Mutating a Minibinder Against POP5

The starting design was a helical minibinder of 66 residues, modelled against the ribonuclease P/MRP protein subunit POP5 from Strongyloidea. Its second helix lay across strands and a helix of the target, with its third helix alongside. All structures and binding effects described here were predicted from computer models, and none was measured.

Target sequence: MVKFKSRYILVEIESVSESKLSLTPTTLFACIAEKVGEFHGDFGFAFVKSGLAVKVVDGDVALIRVESSSEKFVTTVLPFITTVAGFEVTMRSLFIGRSIRACEKFLIRYRRNELHSLLRHAETGIEKKTILKALNSVSGKLSE

Starting binder sequence: SMSVRERFLEMYEAAKELYARTGNPRAKLIVNAMEQMLKINMSDENLEIFMEQHKRYLREELEALQ

Here is the predicted structure of the unmutated complex.
Amino acid sequence: MVKFKSRYILVEIESVSESKLSLTPTTLFACIAEKVGEFHGDFGFAFVKSGLAVKVVDGDVALIRVESSSEKFVTTVLPFITTVAGFEVTMRSLFIGRSIRACEKFLIRYRRNELHSLLRHAETGIEKKTILKALNSVSGKLSE
Amino acid sequence: SMSVRERFLEMYEAAKELYARTGNPRAKLIVNAMEQMLKINMSDENLEIFMEQHKRYLREELEALQ
Repeated sequence: MVKFKSRYILVEIESVSESKLSLTPTTLFACIAEKVGEFHGDFGFAFVKSGLAVKVVDGDVALIRVESSSEKFVTTVLPFITTVAGFEVTMRSLFIGRSIRACEKFLIRYRRNELHSLLRHAETGIEKKTILKALNSVSGKLSE
Repeated sequence: SMSVRERFLEMYEAAKELYARTGNPRAKLIVNAMEQMLKINMSDENLEIFMEQHKRYLREELEALQ
């Protein structure tokens, strides 16, 4: 089995506004590429040409493929991205994996941990029941 | 005097306080960004850039709570 010299950054995107995010791989790529060029100059530009791809954008998560050892080109610029396609956002790297499947497994655990935290702070029986139902149906699938 | 990282941590605590007391969406954005910068061990230069971008907002909002 041959391992690619790629890594996958699982990114969470949170909108500040009530509007539902409708970002695309093209829109997110353009935003990240611009910031990478701004912060990293010629090295960033070279990285963008061949070492960066946005594989999936699925609502509030994105999967970004980077050339191995170049993860910092992306992770260093994420905190400085506050607007994408008119949406005011915050972005953060949740996990960097060797494969898409590793990121999917992490995402399941991450979503379960968030739901457990919500359950601890739930104030009504309806809130608790809703959260418990969600726990039974957690998905981390990113291929679509 | 305080190091860059010590000033950053102080600003981080202030941003968390502002969010906790107001629920302000911009304060939440700042908290999330600062947590990520700590996680990836951001350079002092970039910590300084970030602090400069947000320090006036945080100062003014926290003063408004007094």

At one end of the interface, binder Pro25 and Leu29 rested on target Val16, while binder Lys28 and Asn32 made polar contacts with target Glu14. In the middle, binder Gln36 hydrogen-bonded to the backbone of target Met91. At the other end, binder Ala33, Met37, Ile40, Met42, Asn46 and Phe50 covered a largely nonpolar target patch formed by Phe39, Thr75, Thr76, Pro79 and Phe80. Each round mutated the best design so far, called the reference, and was compared with it.

Round 1. Ile40Val with Gln53Glu was expected to weaken the complex. Binder Ile40, in helix 2, had packed against target Thr75 and Thr76, while Gln53, in helix 3, only grazed target Phe80. The variant could not be placed reliably. Valine may have reached the threonines poorly, or glutamate may have put charge too near an aromatic ring. The reference was kept.

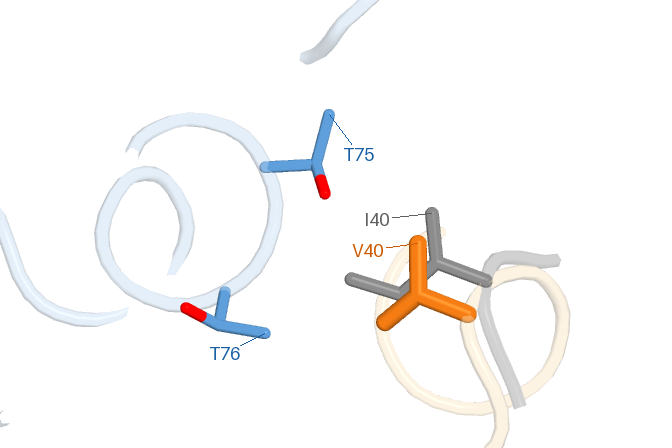
Binder Ile40Val near target Thr75 and Thr76, with the old side chain in gray, the new one in orange and target residues in blue. Only one of the repeated predictions is pictured each time, with dashes for its possible hydrogen bonds; only those that persist from model to model count as bonds in the text.

Round 2. Following Asn46Arg, the complex showed impaired predicted binding. Binder Asn46, in helix 3, had nestled against target Phe39 and Phe80. The arginine variant had no dependable pose, but a long, charged side chain plausibly fitted this spot less well than a compact, neutral one. Asn46 stayed.

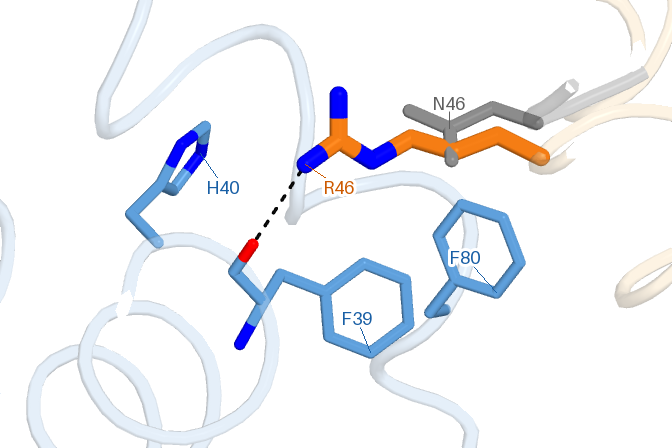
Binder Asn46Arg beside target Phe39, His40 and Phe80.

Round 3. With Met42Glu and Asn46Ser, engagement of the target was predicted to be severely impaired. Binder Met42, in the loop between helices 2 and 3, had covered target Thr76 and Pro79. No trustworthy pose emerged. Burying glutamate there would be costly, and serine might offer the target's phenylalanines too little surface. Neither mutation was retained.

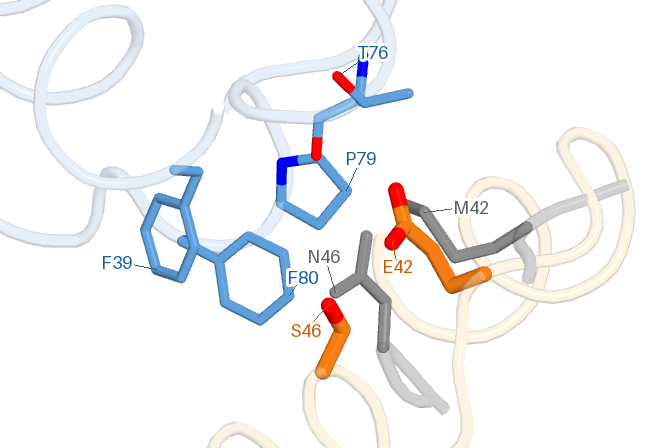
Binder Met42Glu and Asn46Ser with target Phe39, Thr76, Pro79 and Phe80.

Round 4. Computationally, the binder carrying Pro25Leu and Ala33Trp bound far less favorably than the reference. In helix 2, binder Pro25 had touched target Val16, and Ala33 had sat against target Pro79. The variant's position was uncertain. Tryptophan probably needed more room than the alanine site offered, although the leucine could have contributed. Both were discarded.

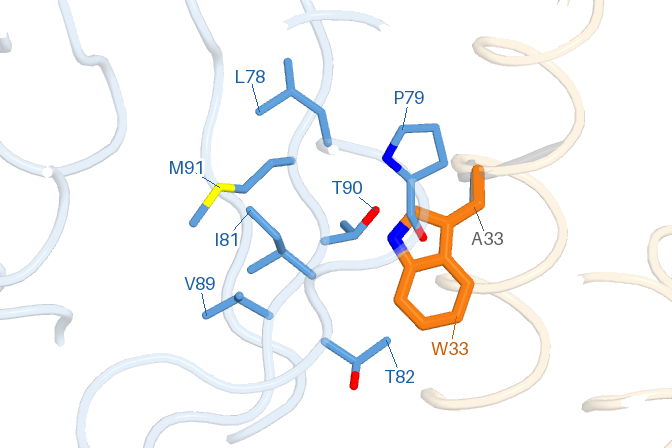
Binder Ala33Trp, laid onto the earlier design's pose, among target Leu78, Pro79, Thr82, Val89 and Met91.

Round 5. Pro25Lys with Asn32Arg moved predicted binding upward. Binder Lys25 kept the contact with target Val16 and added a salt bridge to Glu18 and a hydrogen bond to the Ser15 backbone. Binder Arg32, also in helix 2, exchanged asparagine's hydrogen bonds to target Glu14 and Arg92 for salt bridges to Glu12 and Glu14, though it lay close to the like charge of Arg92. Nearby, binder Arg26 gained a salt bridge to target Glu88. Positive side chains apparently suited these acidic strands and loops, but the credit could not be divided between the mutations. This variant became the reference.

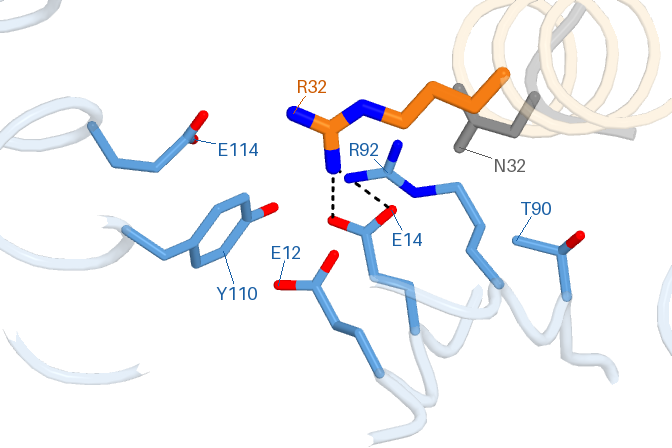
Binder Asn32Arg with target Glu12, Glu14, Thr90 and Arg92.

Round 6. Lys39Arg with Ile40Leu seemed inconsequential for predicted binding. Binder Lys39, in helix 2, had no stable partner, and arginine only brushed target Ser93. Leu40 held target Thr75 but let go of Thr76, while binder Met42 shifted from target Pro79 to Phe80. The packing appeared to rearrange without net benefit, and the reference stood.

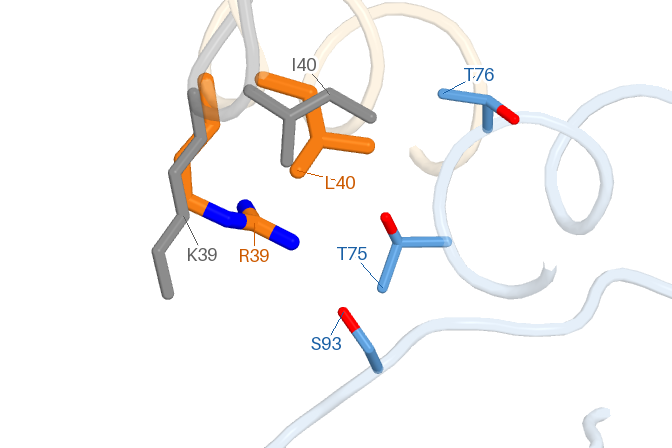
Binder Ile40Leu and Lys39Arg near target Thr75, Thr76 and Ser93.

Round 7. Met42Leu with Gln53Met was expected to weaken the complex greatly. Binder Leu42 touched target Thr76 and Phe80 but no longer Pro79, and binder Ile40 lost target Thr75. Met53 packed on target Phe80, which glutamine had hardly reached. Branched leucine may have fitted less well than flexible methionine, yet Met42 had made a similar shift in round 6 without a net penalty, so the contacts left the size of the loss unexplained. The pair was dropped.

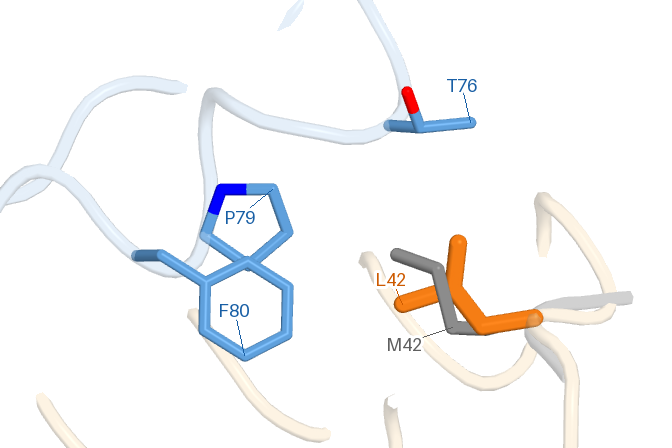
Binder Met42Leu beside target Thr76, Pro79 and Phe80.

Round 8. After Lys25Asn and Gln36Ile, modelled binding was much poorer. Binder Lys25 had paired with target Glu18. Binder Gln36, midway along helix 2, had packed on target Pro79 and Arg92 and hydrogen-bonded to the backbone of Met91 and Ser93. No reliable pose was found, but asparagine cannot form a salt bridge and an isoleucine side chain cannot form hydrogen bonds, so either could have mattered. The reference was unchanged.

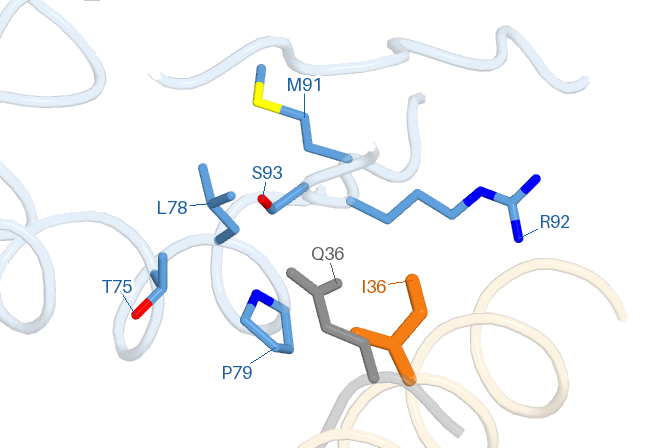
Binder Gln36Ile with target Pro79, Met91, Arg92 and Ser93.

Round 9. With Lys39Arg alone, engagement was predicted to be impaired. Binder Arg39 again only skimmed target Ser93, and binder Arg32 lost its packing against target Glu14. These small changes did not clearly explain the result. Comparison with round 6 suggested that Ile40Leu had offset a cost of the arginine, although it was never tested alone. Lys39 was kept.

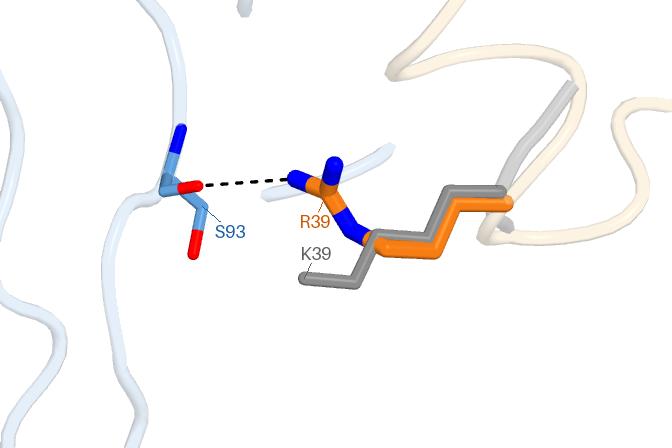
Binder Lys39Arg near target Ser93.

Round 10. In the calculations, the binder carrying Lys25Asn and Leu29Thr bound much less well than the reference. Binder Asn25 still touched target Val16 and hydrogen-bonded to its backbone, but the links to Ser15 and Glu18 were gone. In helix 2, binder Leu29 had spanned target Glu14, Val16 and Thr90, whereas threonine reached only Thr90. Binder Arg32 also stopped packing on Glu14. Lost charge pairing and thinner nonpolar cover probably combined, and neither mutation was carried forward.

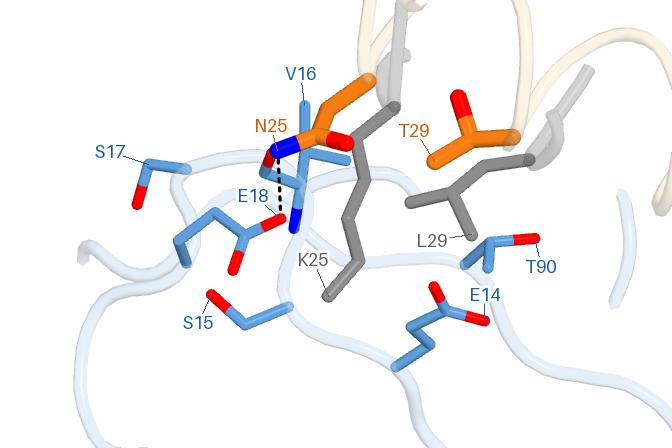
Binder Leu29Thr and Lys25Asn with target Glu14, Ser15, Val16, Glu18 and Thr90.

Round 11. Gln36Thr sent predicted binding sharply downward. The variant had no convincing pose. Threonine can form hydrogen bonds, but it was probably too short to reach the backbone of target Met91 and Ser93 as binder Gln36 had. Together with the isoleucine of round 8, this suggested a need for both length and a polar tip. Gln36 remained.

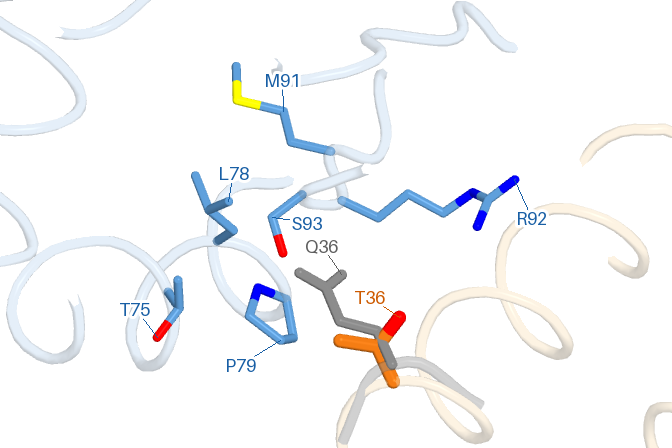
Binder Gln36Thr with target Pro79, Met91, Arg92 and Ser93.

Round 12. Asn46Ile appeared strongly unfavorable to predicted binding. The binder could not be positioned with confidence, even though a nonpolar residue might seem a natural partner for target Phe39 and Phe80. Since arginine alone and serine in a pair had also fared worse, the site may have depended on asparagine's particular size and polarity. The mutation was set aside.

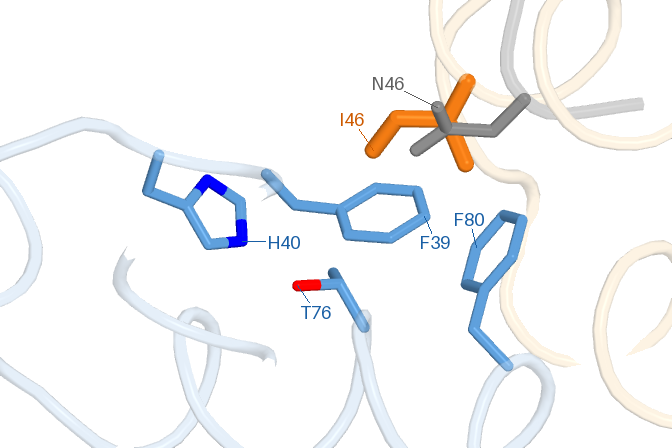
Binder Asn46Ile among target Phe39, His40, Thr76 and Phe80.

Round 13. Met42Phe with Ile49Val was expected to leave the complex far weaker. Binder Met42 had lain on target Thr76 and Pro79, and Ile49, in helix 3, on target Phe80. The modelled pose was unreliable. A rigid ring may have been unable to follow the surface as methionine did, while valine offered less reach. Neither was adopted.

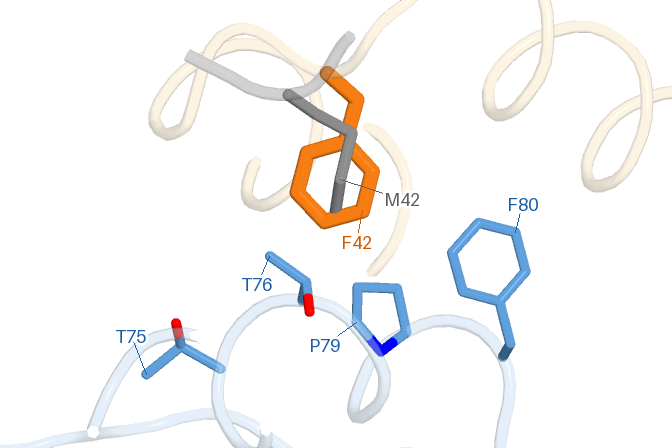
Binder Met42Phe near target Thr75, Thr76, Pro79 and Phe80.

Round 14. Following Arg32Gln and Ile49Val, the complex showed greatly reduced predicted binding. Binder Gln32 made only glancing contact with target Glu14, Thr90 and Arg92, and the salt bridges to Glu12 and Glu14 disappeared. Binder Val49 still packed on target Phe80. The lost charge was therefore the likelier cause, although valine could not be ruled out. The reference was retained.

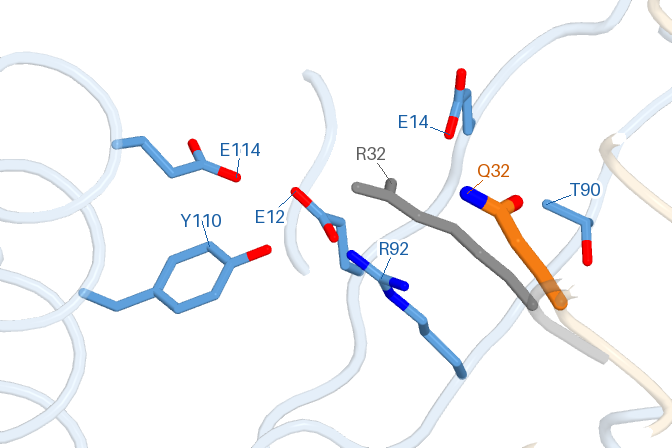
Binder Arg32Gln with target Glu12, Glu14, Thr90 and Arg92.

Round 15. With Arg26Ser, engagement was predicted to be greatly enhanced. Binder Arg26, in helix 2, had formed a salt bridge with Glu88 in a target loop, and serine made a hydrogen bond to the same residue. Binder Arg32 lost its packing on target Glu14, so that contact was apparently dispensable. The contacts alone did not explain so large a gain, though a small side chain may have eased crowding and cost less to immobilize. This variant became the reference.

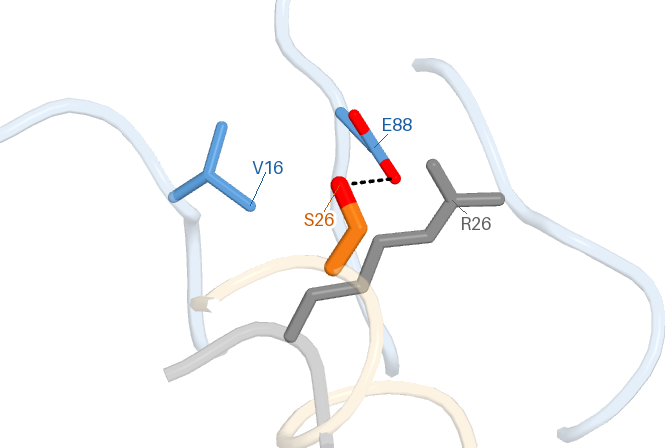
Binder Arg26Ser near target Val16 and Glu88.

Round 16. The binder carrying Met2Leu and Arg59Glu was computed to bind far less favorably than the reference. Neither position 2, in the binder's opening loop, nor position 59, in helix 3, held a lasting target contact before or after. Elsewhere, binder Ile49 gained target Phe39 and Ile40 lost target Thr75. These shifts did not account for the loss, which may have arisen indirectly through the binder's fold or overall charge. Both mutations were rejected.

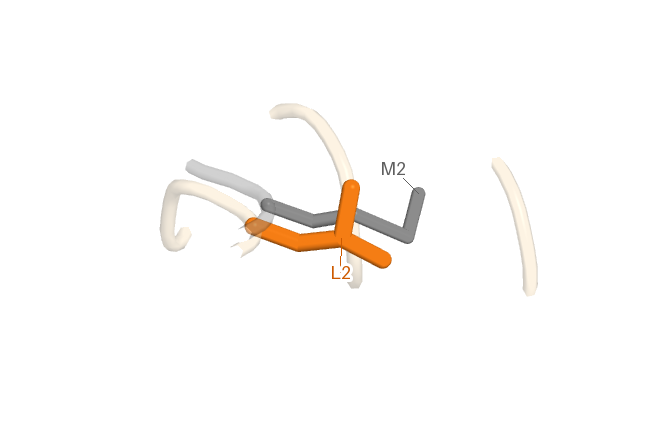
Binder Met2Leu, with no target residue close enough to be drawn.

The best design overall came from round 15 and carried Pro25Lys, Arg26Ser and Asn32Arg. It was predicted to bind far better than the starting design, and its interface was modelled with confidence.

Final binder sequence: SMSVRERFLEMYEAAKELYARTGNKSAKLIVRAMEQMLKINMSDENLEIFMEQHKRYLREELEALQ

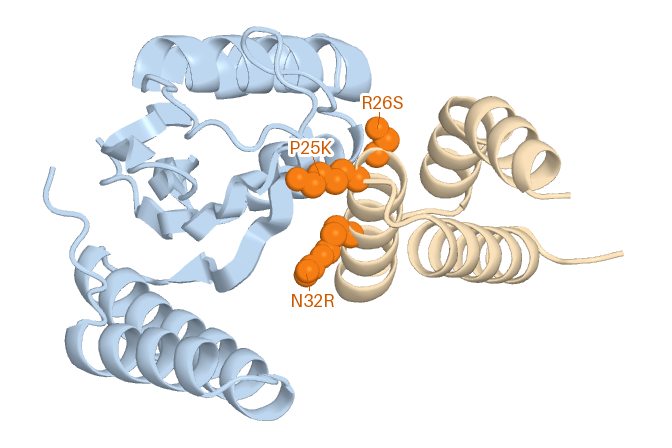
The whole final complex, with the target in pale blue, the binder in pale orange and the side chains that differ from the start as orange spheres.

At the target's acidic end, the predictions favored long, positive binder side chains: Lys25 facing Glu18, and Lys28 and Arg32 facing Glu14. Opposite target Glu88, however, they preferred a small hydrogen-bonding serine at binder position 26 to a salt-bridging arginine. Binder Leu29 supplied nonpolar cover over target Val16, Val89 and Thr90, and position 36 called for glutamine's reach to the backbone of target Met91 and Ser93.

Over the target patch around Pro79 and Phe80, the predictions favored keeping the original fit of small Ala33, flexible Met42 and compact, polar Asn46, supported by nonpolar Met37, Ile40, Ile49 and Phe50. The clearest things to avoid were threonine at binder position 36, arginine or isoleucine at 46, and arginine alone at 39. Paired mutations also argued, less directly, against bulk at 33, replacing Met42, shortening Leu29 and removing the positive charge at 25 or 32.